User: The target is an isochorismatase-like domain-containing protein from Pelistega.

Target sequence: MLLRAQDCIVVMIDHQEKLMPSMMNVQQVLANSLAILKATDLFKIPVITTEHYPDKIGKTISDLYAYRGEVIEKKTFSAAKEHGFIQKLVEISQHTKRTHLLFIGCETHVCVLQSLLGIHEQNHYQCYLVVDACGSRKSIDKEMALRRASQAGVTLLSTEMVLFEWLESGDNPFFKPIIQDIKQLT

Starting minibinder: MTLESLSPEEQEEYQEAITLLLYLLAAYFELIESGDDDEEEIEEVEEAIDEIEEELDELLEEMRRRNQ

The predicted pose of the binder on its target:
């Protein structure tokens, strides 16, 4: 099933100041995350953000800070175990009728995966993992997380897939600014 | 920002420090959630977290300085 911009909520998991520099391919992960988040601003797609122990790991990295939406602090790996996150997700989903959740962030194999699977098992949402907007410190950890998510029935996407599916065609009024961002990706 | 402006040794130190910080935060969470109020163990974990946080802050400051 193709994505539609009106159906989506974007979930930013732990893009934090002290954690992001340690991710493999961090520049690509950051550029892809930013391209998606800029598109959420254009399409008015809701964003929910988590920060794991922000007093210790830092706040959402400055490059993405403007797009972070409401921030939920957590001390668990899985955001699905945070009452504040679940309450916010349900509130947004009920108000907007959006049930398609796109996960970006780090680490792919820890907080992202556990949050993704925790929400997916509730059977209320269609969950997606935007692979090239997620990072881990080691490639093997990310690879295993992707396989596990796919085996659970989670759809894997690339950033460019997301952006083109939201655009639908070249007639979209946001086509030009989004294509310019895509051209900057490597 | 990336760690590439740091020396290979400094990059390894960053990776080891962030890994230890994540581990200590998980251990701290489990300690607090267990309801075992061993104040000495809690203080030891908190002190270890603070030391690692300071090390990370120093490496981040150096990384940012070199990227300017």

Model: All structures here are modelled, so read every effect on binding as a prediction rather than a measurement.

User: In the first trial, would Y14->S + F29->Y likely compromise the binder's hold on the target?

Model: Yes, the predicted hold is far weaker, so the starting design stays. In the binder's first helix, Y14 hydrogen-bonds to the backbone of target K18 and rests against target P21 and S22, whereas serine only grazes S22. Binder position 29 keeps its contact with target K75, so losing the ring at 14 is the likelier cause.

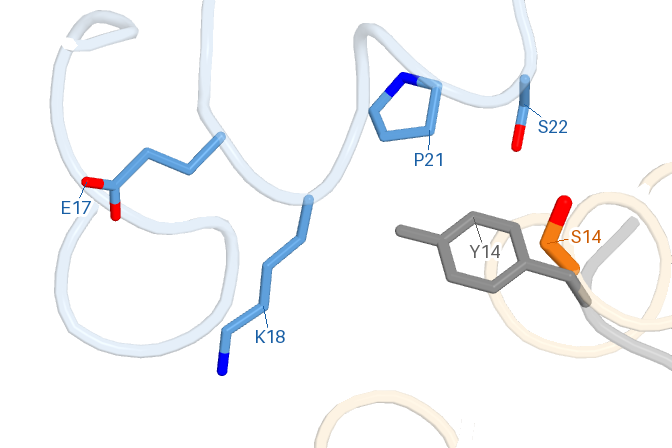
Y14->S beside target K18, P21 and S22, with the old side chain gray, the new one orange and target residues blue. These views use one predicted model apiece and draw its polar contacts as dashes; the description keeps to bonds found in a majority of the models.

User: With T19->E + L25->W + E53->Y, does the binder become less sticky?

Model: Yes, it is predicted to be far less sticky. Originally, binder T19 hydrogen-bonds to target R137, binder L25 sits against target Y53, K56 and I57, and binder E53 forms salt bridges with target K18 and K56. The variant cannot be placed reliably on the target, so its contacts offer no explanation.

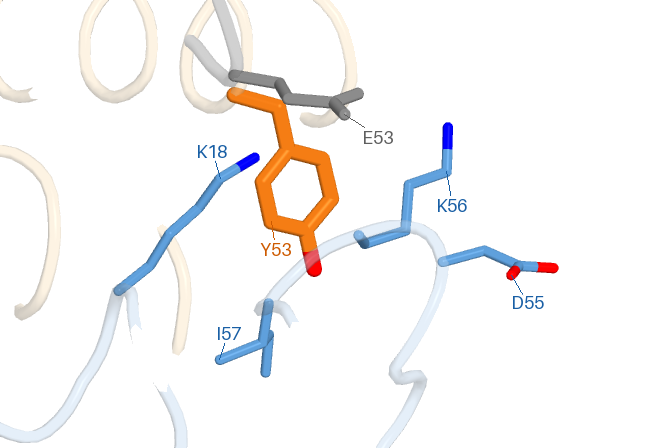
Binder E53->Y near target K18, D55, K56 and I57.

User: Does L25->M + D57->Y reduce the binder's affinity?

Model: Yes, predicted affinity drops sharply. Methionine keeps the leucine's target neighbours, but in the binder's second helix, tyrosine gives up D57's salt bridge with target K18 and finds no lasting partner. Binder I18 also loses target L19. The missing charge pair may matter, though it isn't tested alone.

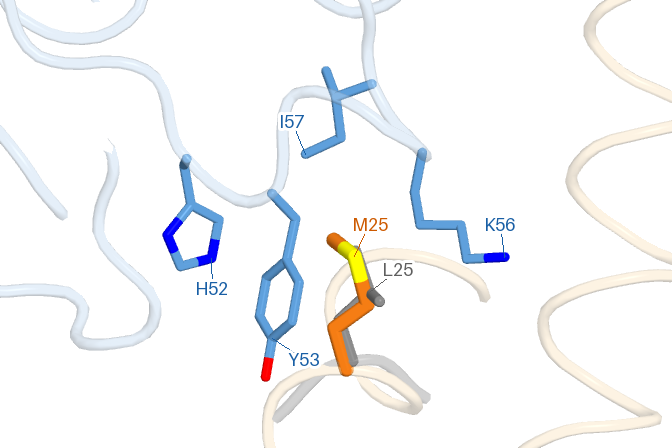
L25->M beside target Y53, K56 and I57.

User: Would M1->V + E53->S likely loosen the hold?

Model: Unlikely; the modelled hold tightens, making this the best design so far. At the binder's N-terminus, methionine only brushes target P21 and V26, while valine settles against the hydrophobic target residues V26, L30 and I61. Binder S53 trades the glutamate's salt bridges for hydrogen bonds to target K18 and the backbone of target K56, and binder L56 gains contact with that K18. Either change could contribute, and both carry forward.

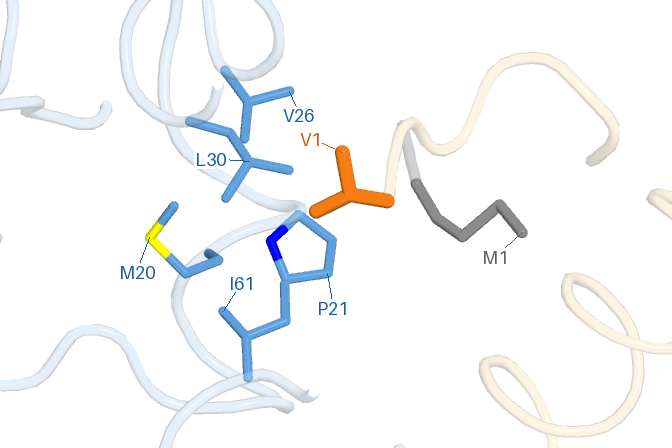
M1->V among target P21, V26, L30 and I61.

User: Does adding I18->T + L22->H make the binder less sticky?

Model: Yes, far less sticky in the prediction. Binder I18 lies against target K18 and L19, but threonine makes only glancing contacts. Binder H22 engages more than the leucine does, touching target L19 and hydrogen-bonding to target E107. That bond may not repay the cost of putting polar groups where hydrophobic ones sat.

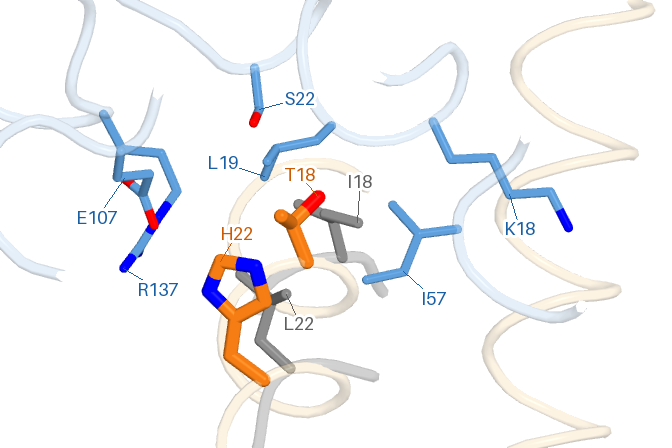
L22->H and I18->T near target K18, L19, E107 and R137.

User: Does Y14->H + I18->V + L60->R reduce affinity?

Model: Yes, computed affinity falls a long way. Binder H14 keeps target P21 and hydrogen-bonds to target S22, but loses the bond to target K18's backbone. Binder V18 touches S22 in place of target K18 and L19, while binder R60 keeps K18 and adds target E17. The shorter side chains at 14 and 18 plausibly leave this loop less well gripped.

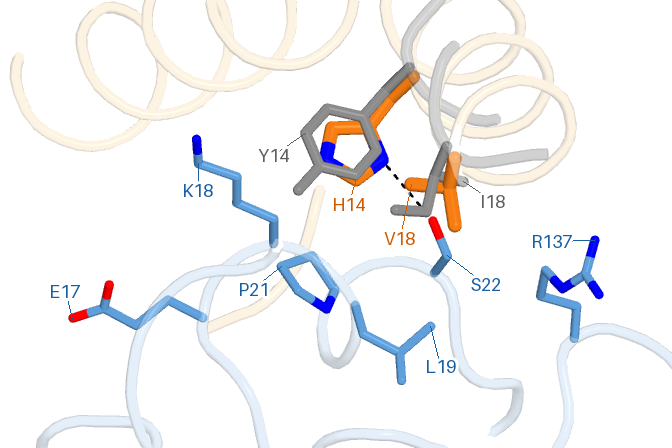
Y14->H and I18->V beside target K18, L19, P21 and S22.

User: Would T2->G + S5->G + Q15->M likely compromise the hold?

Model: Unlikely; the hold is predicted to tighten, and this becomes the best design so far, with all three changes kept. Binder M15 retains the glutamine's contact with target S22 and also reaches target R137, perhaps lying along its hydrocarbon stem. Binder G2 largely gives up threonine's contacts with target V26 and Q27, and position 5 has no lasting contact either way. Binder E4 gains a hydrogen bond to Q27, while binder V1 loses target I61. The glycines may let the tail rearrange, but no single change can take the credit.

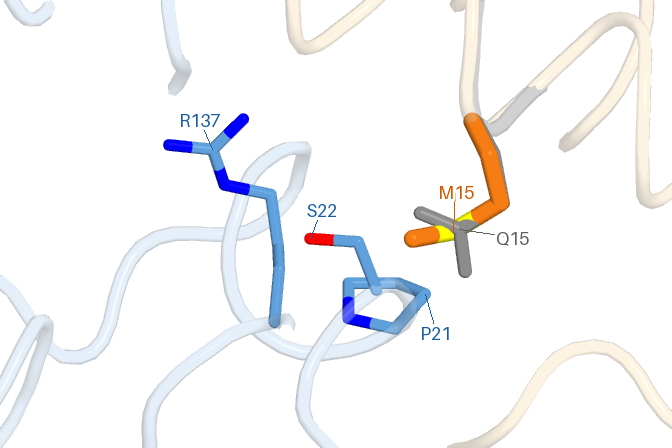
Q15->M near target P21, S22 and R137.

User: With V1->E + D50->Q + S53->W, is the binder less sticky?

Model: Yes, it is expected to be much less sticky. Binder E1 puts a charge where valine meets target V26 and L30, and hardly makes contact. Binder Q50 loses the salt bridge to target K56. Binder W53 leans on target K18 and K56 and still bonds to K56's backbone, but no longer to K18. Any of these losses could contribute.

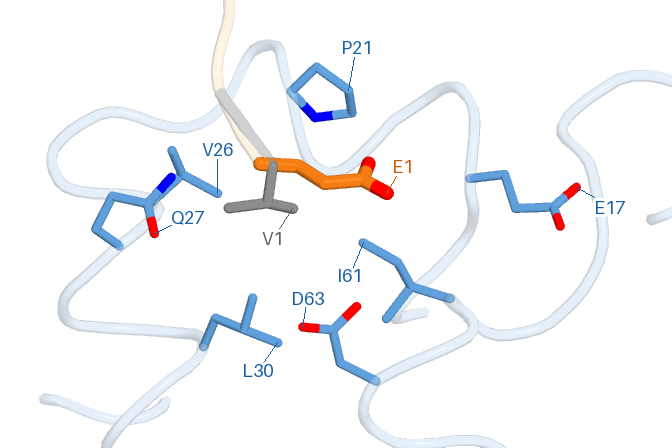
V1->E near target V26, Q27 and L30.

User: Does Y14->R + L21->M + L22->H reduce affinity?

Model: Yes, predicted affinity is far lower. Binder R14 preserves tyrosine's contacts with target K18 and P21 and adds a hydrogen bond to target S22. Binder position 21 still only skims the target, and binder H22 again bonds to target E107. Binder M15 loses target S22 and binder L25 loses target K56, but the contacts don't clearly explain so large a drop.

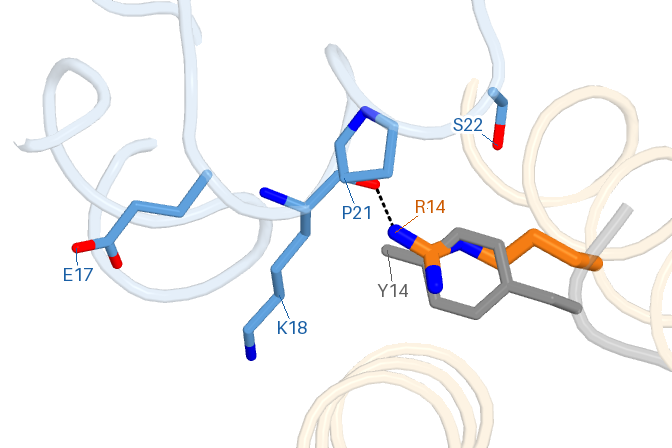
Y14->R beside target K18, P21 and S22.

User: Would V1->A + Y14->R + L25->S likely weaken the hold?

Model: Yes, the predicted hold weakens greatly, and no dependable bound arrangement emerges. Alanine and serine shrink the binder side chains that meet target V26 and L30 and target Y53, K56 and I57, while arginine removes the ring beside target P21. Less hydrophobic surface is a plausible cause, but there are no new contacts to check.

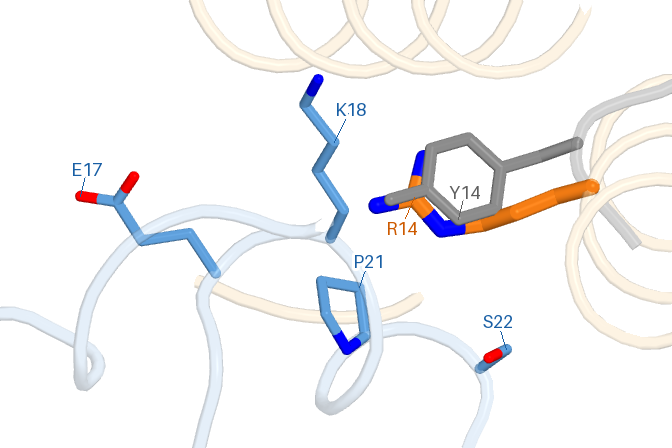
Y14->R with target E17, K18, P21 and S22.

User: Does V1->M + F29->Q make the binder less sticky?

Model: No, it is predicted to be about equally sticky, and the best design so far stays. Binder M1 keeps target V26 and L30 and spreads onto target M20, P21 and I61. Its backbone bonds to target Q27, which binder E4 releases. Binder Q29 exchanges phenylalanine's contacts with target K75 and T76 for a hydrogen bond to target Y53. Both changes may be neutral, or they may cancel.

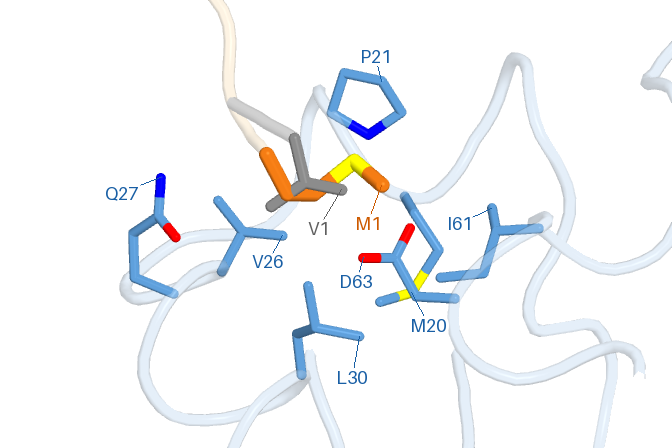
V1->M among target M20, P21, V26, L30 and I61.

User: Does E4->K + I18->T + L60->F reduce affinity?

Model: Yes, modelled affinity falls steeply. Binder K4 loses the hydrogen bond to target Q27, and binder T18 only grazes target L19, which isoleucine meets firmly. Binder F60 adds target E17 to its contact with target K18, but the unchanged binder S53 loses its hydrogen bonds, suggesting a disturbed fit around the target's lysines.

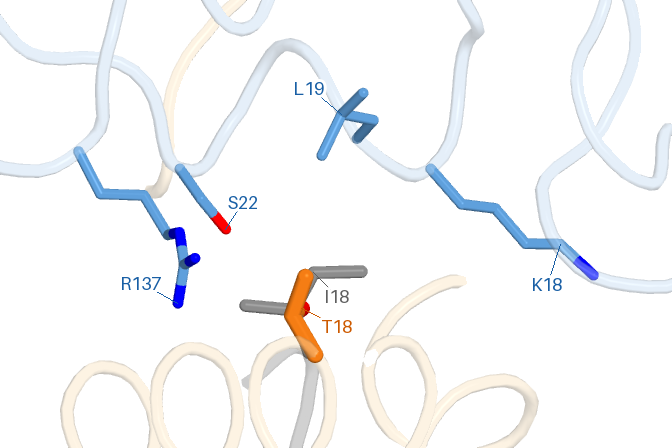
I18->T near target K18, L19 and S22.

User: Would G2->M + I18->W likely compromise the hold?

Model: Yes, the computed hold is much weaker. Binder W18 extends beyond target L19 to target K18, I57 and R137. Binder M2 takes up target P21, V26 and I61, while binder V1 loses target V26 and L30 and binder E4 loses target Q27. The extra bulk may displace the tail or crowd the helix, so broader contact need not mean a better fit.

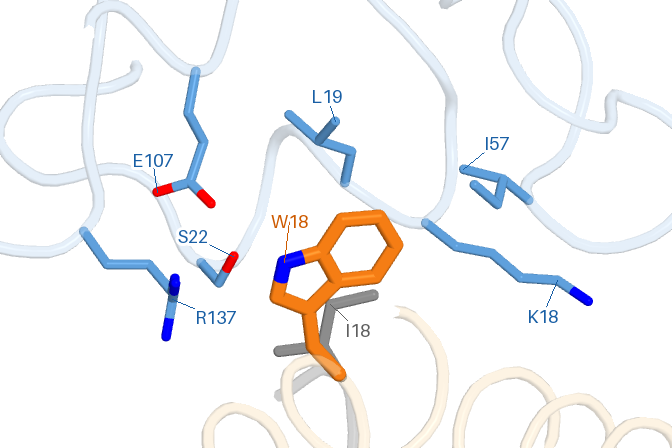
I18->W among target K18, L19, I57 and R137.

User: With L3->I + T19->D + L25->Q, does the binder become less sticky?

Model: Yes, far less sticky by prediction. Binder I3 keeps target P21, and binder D19 turns the hydrogen bond with target R137 into a salt bridge. Binder Q25 stays against target Y53 and I57 but loses target K56, and binder A26 loses target F77. A polar amide may suit this largely hydrophobic spot poorly, and the new charge pair doesn't rescue the variant.

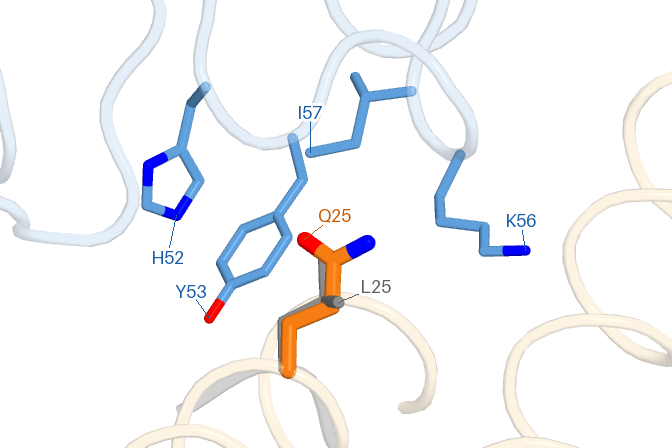
L25->Q beside target Y53, K56 and I57.

User: Does I18->T + L60->K reduce affinity?

Model: Yes, predicted affinity is lower, though less drastically than in the other trials with T18. The threonine leaves target L19 and hydrogen-bonds to target S22. Binder K60 keeps target K18 and adds a bond to the backbone of target E17. These polar contacts may partly offset the lost hydrophobic one.

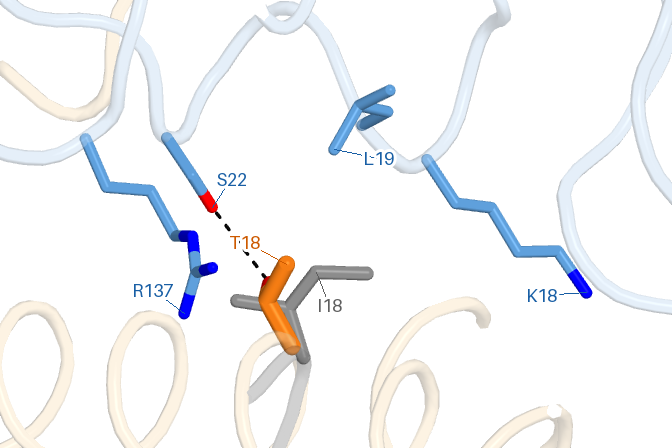
I18->T near target L19 and S22.

User: Would Y14->I + L21->M likely loosen the hold?

Model: Yes, the modelled hold loosens greatly. Binder I14 loses both target P21 and the bond to target K18's backbone, and binder I18 shifts from target L19 to S22. Binder M21 meets target I57 more closely than leucine does. The loss suggests that being hydrophobic is not enough at 14, where isoleucine lacks tyrosine's reach and hydroxyl.

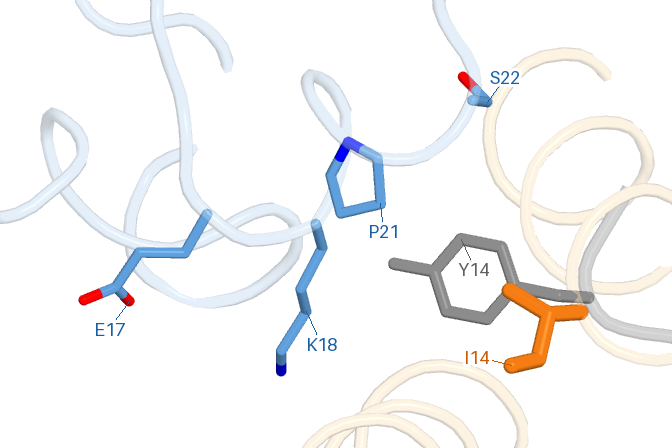
Y14->I near target K18, P21 and S22.

User: Does G2->V + L25->T make the binder less sticky?

Model: Yes, it is predicted to be much less sticky. Binder T25 keeps target Y53 but loses target K56 and I57. Binder V2 touches target V26, while binder V1 loses V26 and L30 and binder E4 loses target Q27. Methionine at position 2 comes with the same tail losses, suggesting that larger side chains there compete with V1.

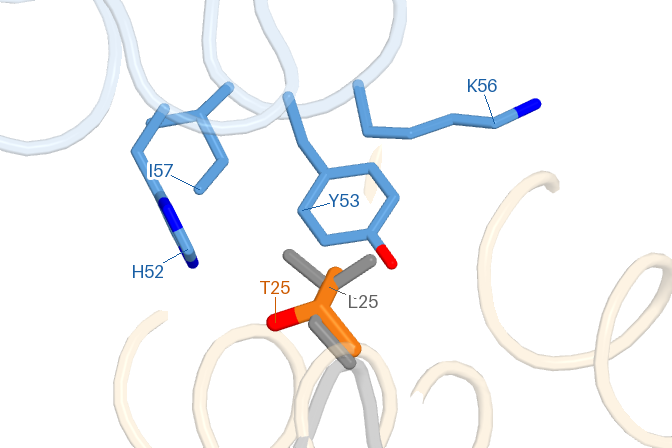
L25->T beside target Y53, K56 and I57.

User: Which design is best overall, and what does this target want from a binder?

Model: The best design carries M1->V + T2->G + S5->G + Q15->M + E53->S. It is predicted to bind better than the start, with a confidently modelled interface.

Final sequence: VGLEGLSPEEQEEYMEAITLLLYLLAAYFELIESGDDDEEEIEEVEEAIDEISEELDELLEEMRRRNQ

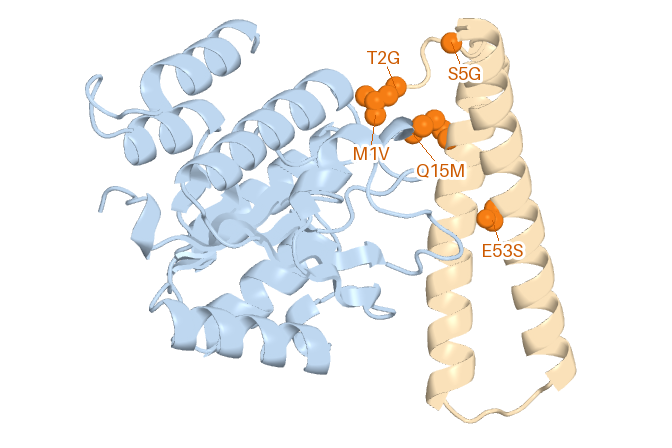
The whole final complex, with the target pale blue, the binder pale orange and side chains that differ from the start as orange spheres.

The predictions favor a first helix with Y14 bonding to target K18's backbone and covering target P21, I18 against target L19, and L25 against target Y53, K56 and I57. Every variant replacing one of these fares worse, though always alongside other changes. Binder M15 and T19 add contact with target R137, while position 29 appears more tolerant.

On the second helix, they favor surrounding the target's lysines: acidic D50 for target K56, acidic D57 for target K18, a small hydrogen-bonding S53 between them, and L56 and L60 along K18. In the tail, they favor valine or methionine at position 1 for target V26 and L30, glycine at 2, and L3 against target P21.

They argue against polar replacements at binder positions 18, 22 and 25, a charge at 1, bulky aromatics at 18 or 53, and removing the acids at 50 and 57. An added hydrogen bond or salt bridge is not enough when the surrounding fit suffers.